Editing a nanobody against Treponema FliJ

The starting design was a 118-residue nanobody with no clearly predicted resting place on its target, the flagellar protein FliJ from Treponema. All structures and binding effects described here came from a computer model, not from laboratory measurements.

The target sequence, which may cover just one domain: MKRFSFNLQKLLQLREFEEKNAKTALAAAVSEAERIKNELKSVALERVRVNKTRNENVDTLFLITLEHYVNRLDVRKEELLENLAEAELLIEQRRAVFAAAMQKRSVLDKLKEKQYAAWRKENAKAEESALEDAFRKN

The starting nanobody: ELQLVESGGGLVQAGGSLTVSCAASGFTFSFYAMGWSRQAPGKERELVAYISATGDTNYEDTVKGRFTISRDNAKNTLYLQMNSLKPEDTAMYYCARVFLRLKRPGYWGQGTQVTVSG

Here is the predicted structure of the unmutated complex.
Amino acid sequence: MKRFSFNLQKLLQLREFEEKNAKTALAAAVSEAERIKNELKSVALERVRVNKTRNENVDTLFLITLEHYVNRLDVRKEELLENLAEAELLIEQRRAVFAAAMQKRSVLDKLKEKQYAAWRKENAKAEESALEDAFRKN
Amino acid sequence: ELQLVESGGGLVQAGGSLTVSCAASGFTFSFYAMGWSRQAPGKERELVAYISATGDTNYEDTVKGRFTISRDNAKNTLYLQMNSLKPEDTAMYYCARVFLRLKRPGYWGQGTQVTVSG
């Protein structure tokens, strides 16, 4: 009984490798977006802490210092929002690359399934013919 | 510890060519827009070129057709190829992370000097 052999197996392996790489690249971009969101939360919490400190203090020089710090926090927030927008665009690009890679691999998977089904049919037919020959011997 | 280290500057004759480069570390270089700014003596720093994370480029009008920005994400390196150099291109050149919606650099290195003699 002959083993099934897919004539495009090496191309399928290349498509699987490309799909895995695209998936990993997408996951990295998603992880960076999550990191940025967490840093935005940290900036927001620091902003709240500063407001509490401001309300508890009447020293003019100290309040001027806090206002400079608040401005730095606001600038940092704007930078993080821009970084997040960039990361989200990269996620969409990498999602498209992954979808295309998955489709290319899927085409070869379906072809392999079709060839395997044809091979199984031929193998079952050959086994049936061998059994018929065995019964004719009396 | 984000670091941007420029190199490749020098003295060049008008009409000549020079490539400056920038080694980046301390962040995921491939995810962010990068650019080149320059500051001539007595002038404010200006953004001359940038390249997005996806490879889209933009150039200041005075350098269009003469300068080419590129990136090598595998080497975490940004490049600026400068051709047909003019004395007015003389400046300190800075590598920067660029915030595209704000169209301004956010972080930059120490710079590399480019001097174009007429």

Residues are numbered consecutively along each chain, not by an antibody scheme. Each round edited the running best nanobody and was judged against it. CDR1, CDR2 and CDR3 are the nanobody's variable loops.

Round 1 made the edit L100P in CDR3, and the variant was predicted to bind more tightly. Where the Leu100 design had lacked a reliable placement, this one settled with Pro100 against the target's Glu82. Proline restricts the backbone, so it may have held the loop in a shape that suited the target. This became the running best.

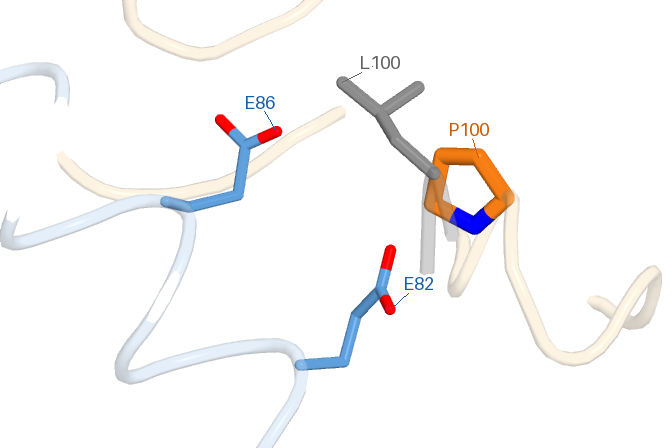
L100P near the target's Glu82 and Glu86, with the old side chain in gray, the new one in orange and target residues in blue. These views use one predicted model apiece and draw its polar contacts as dashes; some don't hold up in repeat predictions, and the text doesn't count them.

Round 2 tried F99R next door, which came out far behind in the prediction. The binder's Phe99 had rested against the target's Glu79 and Glu82, whereas the arginine variant could not be placed reliably. A positive charge looks attractive beside glutamates, but their side chains also have nonpolar stretches, which the flat ring probably covered better. Phe99 stayed.

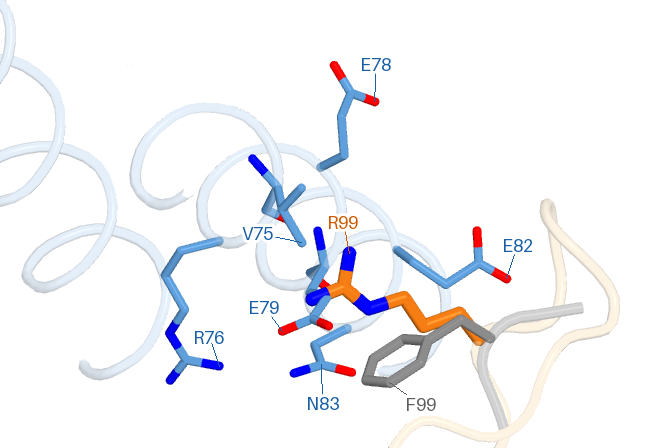
F99R overlaid on the earlier pose, with target residues including Glu78, Glu79 and Glu82.

Round 3 paired R101N with L102I in CDR3 and was predicted to diminish binding sharply. The binder's Arg101 had held the target's Glu82 through a backbone hydrogen bond and a salt bridge, a pairing of opposite charges, while Leu102 lay against the target's Glu78 and Glu79. The variant had no clear placement and was dropped. Losing the charge is a plausible cause, though isoleucine's different branching could also have mattered.

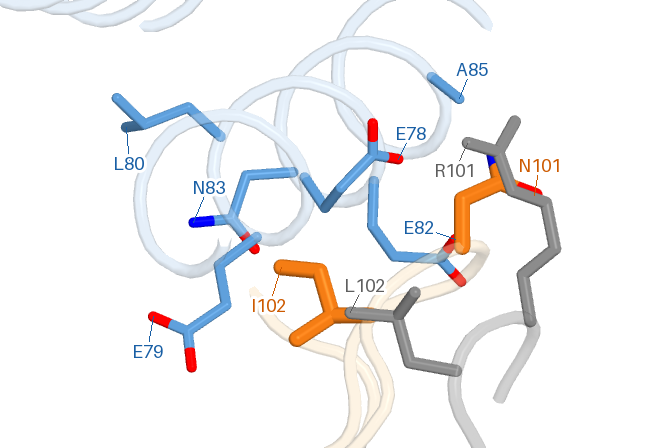
R101N and L102I overlaid on the earlier pose, near the target's Glu78, Glu79 and Glu82.

In round 4, Y32D in CDR1 gave what was expected to be a much weaker binder. The binder's Tyr32 had hydrogen-bonded to the target's Glu32 and Arg35 and leaned on its Asn83. With aspartate, no dependable arrangement emerged. The short, negative side chain probably lacked the reach for those contacts and was repelled by Glu32. The edit was discarded.

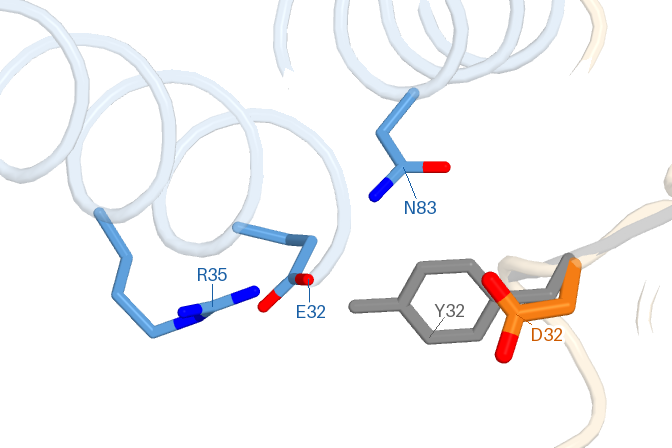
Y32D overlaid on the earlier pose, with the target's Glu32, Arg35 and Asn83.

Round 5 combined P100I and R101L, and the pair fell far behind in the prediction. Both original residues had contacted the target's Glu82, and without them the nanobody's position became uncertain. The edits removed proline's rigidity and arginine's salt bridge at once, so their costs could not be separated. Neither was kept.

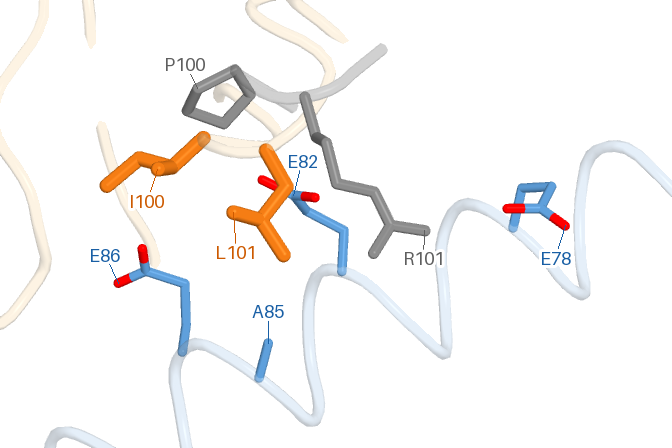
P100I and R101L overlaid on the earlier pose, with the target's Glu78, Glu82, Ala85 and Glu86.

Round 6 tested R101K alone, and the variant was predicted to bind more weakly. Lysine preserved the positive charge, yet the hold on the target's Glu82 gave way to an uncertain placement. This suggested that charge was not enough: arginine's flat tip reaches farther and can donate hydrogen bonds in a geometry lysine cannot match. Arg101 remained.

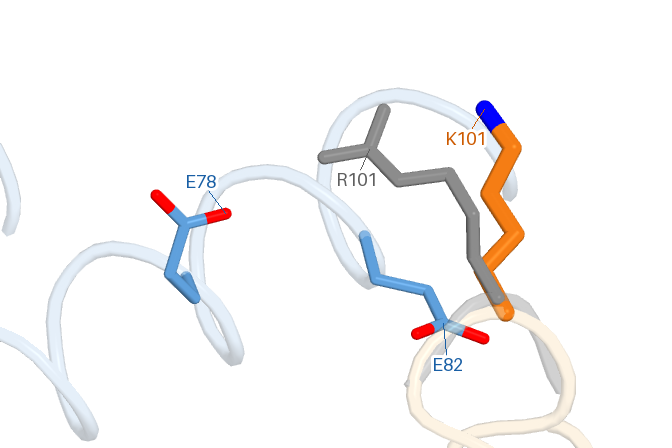
R101K beside the target's Glu78 and Glu82.

Round 7 introduced Y32R, which was predicted to boost binding. The binder's Arg32 traded tyrosine's hydrogen bonds for a salt bridge to the target's Glu32 and stayed against Asn83, although it sat close to the target's similarly charged Arg35.

Elsewhere, the binder's Thr28 settled against the target's Glu32, and its Arg97 gained a hydrogen bond to Asn83. A backbone hydrogen bond to the target's Glu86 passed from the binder's Ala53 to Ala33, while Arg101 lost its backbone bond to Glu82 and Leu102 left Glu79. The new charge pair and other gains apparently outweighed the costs, and this became the running best.

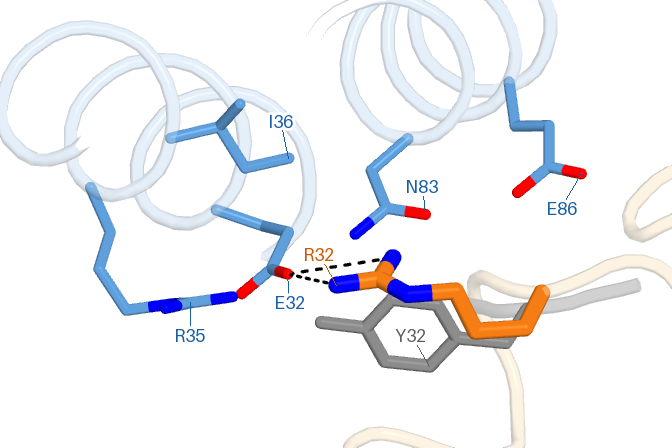
Y32R among the target's Glu32, Arg35, Ile36, Asn83 and Glu86.

Round 8 made T54L in CDR2 and left predicted binding about level. Like threonine, leucine nestled against the target's Leu89, Leu90 and Gln93, but the backbone hydrogen bond to Gln93 disappeared. Extra nonpolar surface beside the leucines may have offset that loss. The running best kept Thr54.

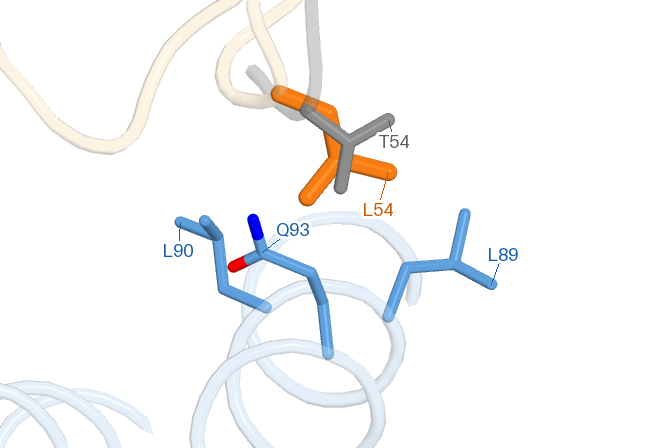
T54L with the target's Leu89, Leu90 and Gln93.

Round 9 brought R32I together with L102V, yielding a design expected to be a far weaker binder. Ile32 lost the salt bridge to the target's Glu32 and only grazed Asn83, while the shorter Val102 hardly reached the target's Glu78 and Glu82, where leucine had rested. The binder's Arg101 gained contacts, but Thr28, Ala33 and Arg97 lost some. Either shortened side chain could have been responsible, and both edits were dropped.

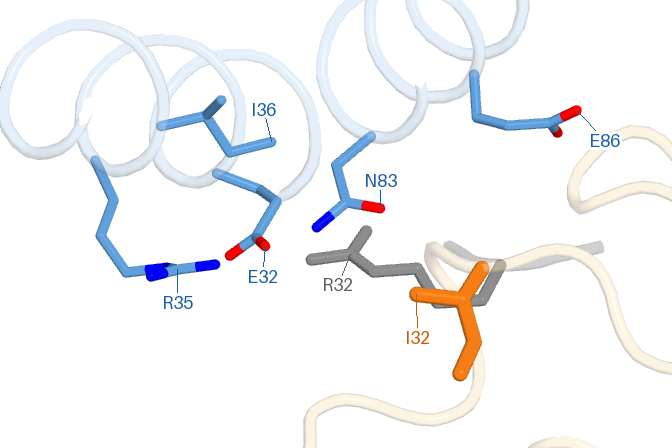
R32I with target residues including Glu32, Arg35 and Asn83.

With F31Y and L102D in round 10, the nanobody was predicted to bind much more weakly. Its Phe31 had occupied a largely nonpolar patch formed by the target's Ala28, Ala29, Glu32 and Leu90, and Leu102 had lain against the target's Glu78 and Glu82. The variant found no convincing position and was set aside. Tyrosine's hydroxyl may have fitted the patch poorly, aspartate may have been repelled by the glutamates, or both.

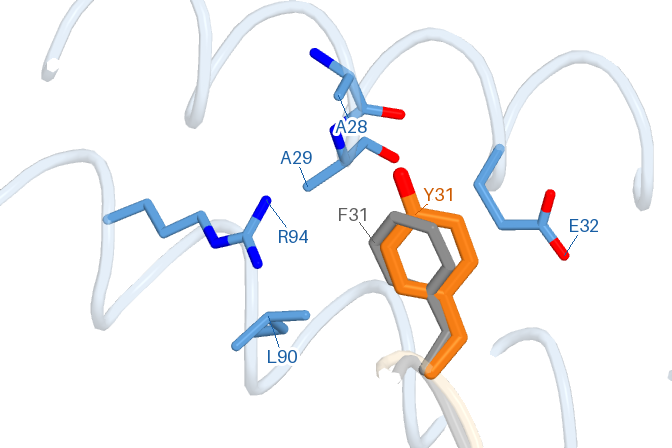
F31Y overlaid on the earlier pose, near the target's Ala28, Ala29, Glu32 and Leu90.

Round 11 joined T28P in CDR1 with D56R in CDR2 and came out ahead in the prediction, becoming the running best. Pro28 stayed against the target's Glu32 without threonine's hydrogen bond, and position 56 made no lasting target contact before or after. The binder's Arg32 was no longer close to the target's Arg35. At the target's Glu86, the backbone bond returned from Ala33 to Ala53, and a salt bridge from Arg97 was lost. A stiffer CDR1 or a more positive binder facing an acidic surface could have helped, but neither edit was tested alone.

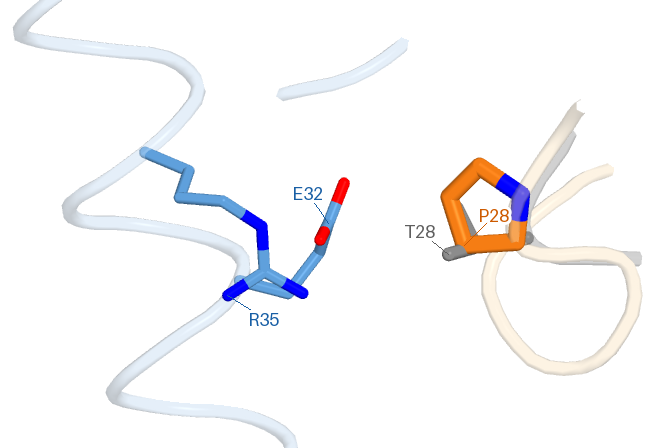
T28P beside the target's Glu32 and Arg35.

Round 12 tried S30F in CDR1, an edit predicted to diminish binding. Ser30 had only brushed the target's Leu90, whereas phenylalanine lay against its Arg94, and the binder's Arg101 gained contact with the target's Ala85. However, the binder's Arg32 again sat near the target's Arg35. That repulsion may have contributed, but the contacts did not clearly explain the result. Ser30 stayed.

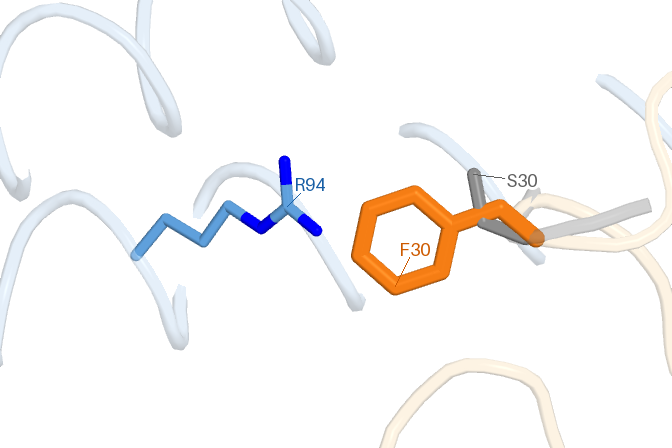
S30F beside the target's Arg94.

Round 13 combined P28N and R104Q, and the result was expected to be a much weaker binder. Asn28 kept contact with the target's Glu32 and added a hydrogen bond to it. In CDR3, Arg104 had skimmed the target's Val75 and Glu79, while glutamine made no consistent contact. These small differences did not account for so large a drop, though lost rigidity or lost positive charge might have. Neither edit was retained.

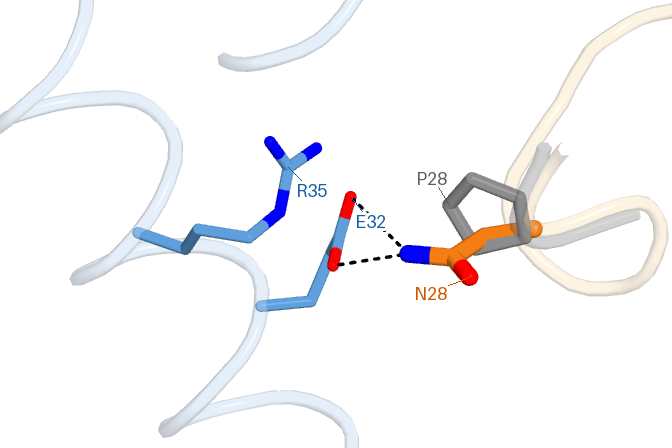
P28N with the target's Glu32 and Arg35.

Round 14 made the reversal R32Y, which came out far behind in the prediction. Tyrosine recovered its hydrogen bonds to the target's Glu32 and Arg35 and still touched Asn83, but the salt bridge was gone. In CDR3, Arg97 also lost its bond to the target's Asn83, and Tyr107 let go of Glu79. Arg32 therefore seemed to support contacts beyond its own loop, and it was kept.

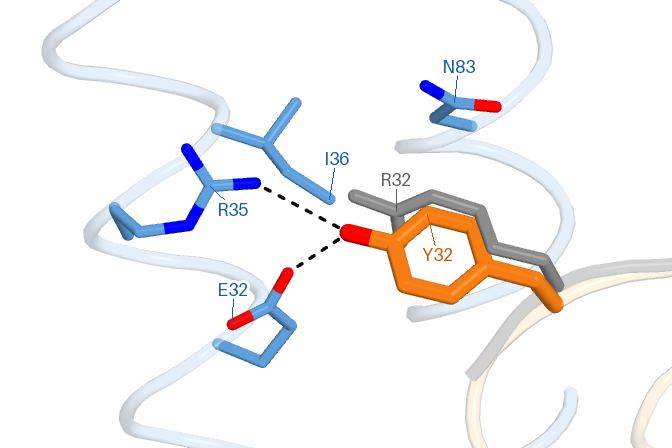
R32Y among the target's Glu32, Arg35, Ile36 and Asn83.

Round 15 placed R97Y in CDR3 and was predicted to diminish binding greatly. Arg97 had hydrogen-bonded to the target's Asn83, and the tyrosine variant had no trustworthy placement. A rigid, neutral ring probably could not replace a flexible, positive side chain in these acidic surroundings. The edit was dropped.

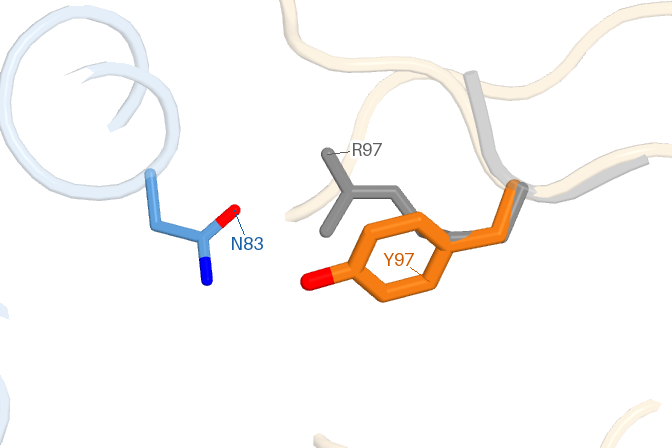
R97Y overlaid on the earlier pose, with the target's Asn83.

The overall best was the round 11 design, carrying T28P, Y32R, D56R and L100P. It was predicted to bind far more tightly than the start, with a confidently modelled interface.

Its sequence: ELQLVESGGGLVQAGGSLTVSCAASGFPFSFRAMGWSRQAPGKERELVAYISATGRTNYEDTVKGRFTISRDNAKNTLYLQMNSLKPEDTAMYYCARVFPRLKRPGYWGQGTQVTVSG

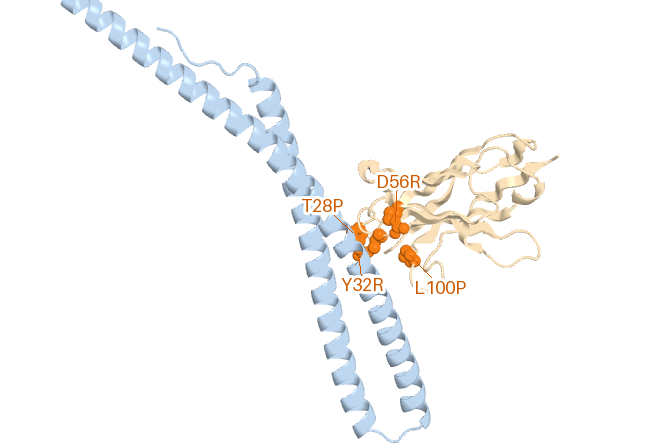
The final complex, with the target in pale blue, the binder in pale orange and side chains that differ from the start as orange spheres.

On this helical, glutamate-rich face of FliJ, the predictions favored well-placed arginines: binder position 32 for a salt bridge to the target's Glu32, 101 for another to Glu82, and 97 for a hydrogen bond to Asn83. Aromatic rings carried much of the rest, with the binder's Phe31 on the target's Ala28, Ala29 and Leu90, Phe99 across Glu79 and Glu82, and Tyr107 bonded to Glu79. In CDR2, the Ala53 backbone held the target's Glu86, and position 54 accepted threonine or leucine against Leu89, Leu90 and Gln93. Proline was favored at binder position 100, while the support for Pro28, Arg56 and Leu102 came only from paired edits.

The predictions disfavored replacing those three interface arginines, even with lysine at 101, as well as putting an acid at 32 or a bulky phenylalanine at 30. Positive charge was no universal remedy either, since position 99 fared far better in the model with its ring than with an arginine.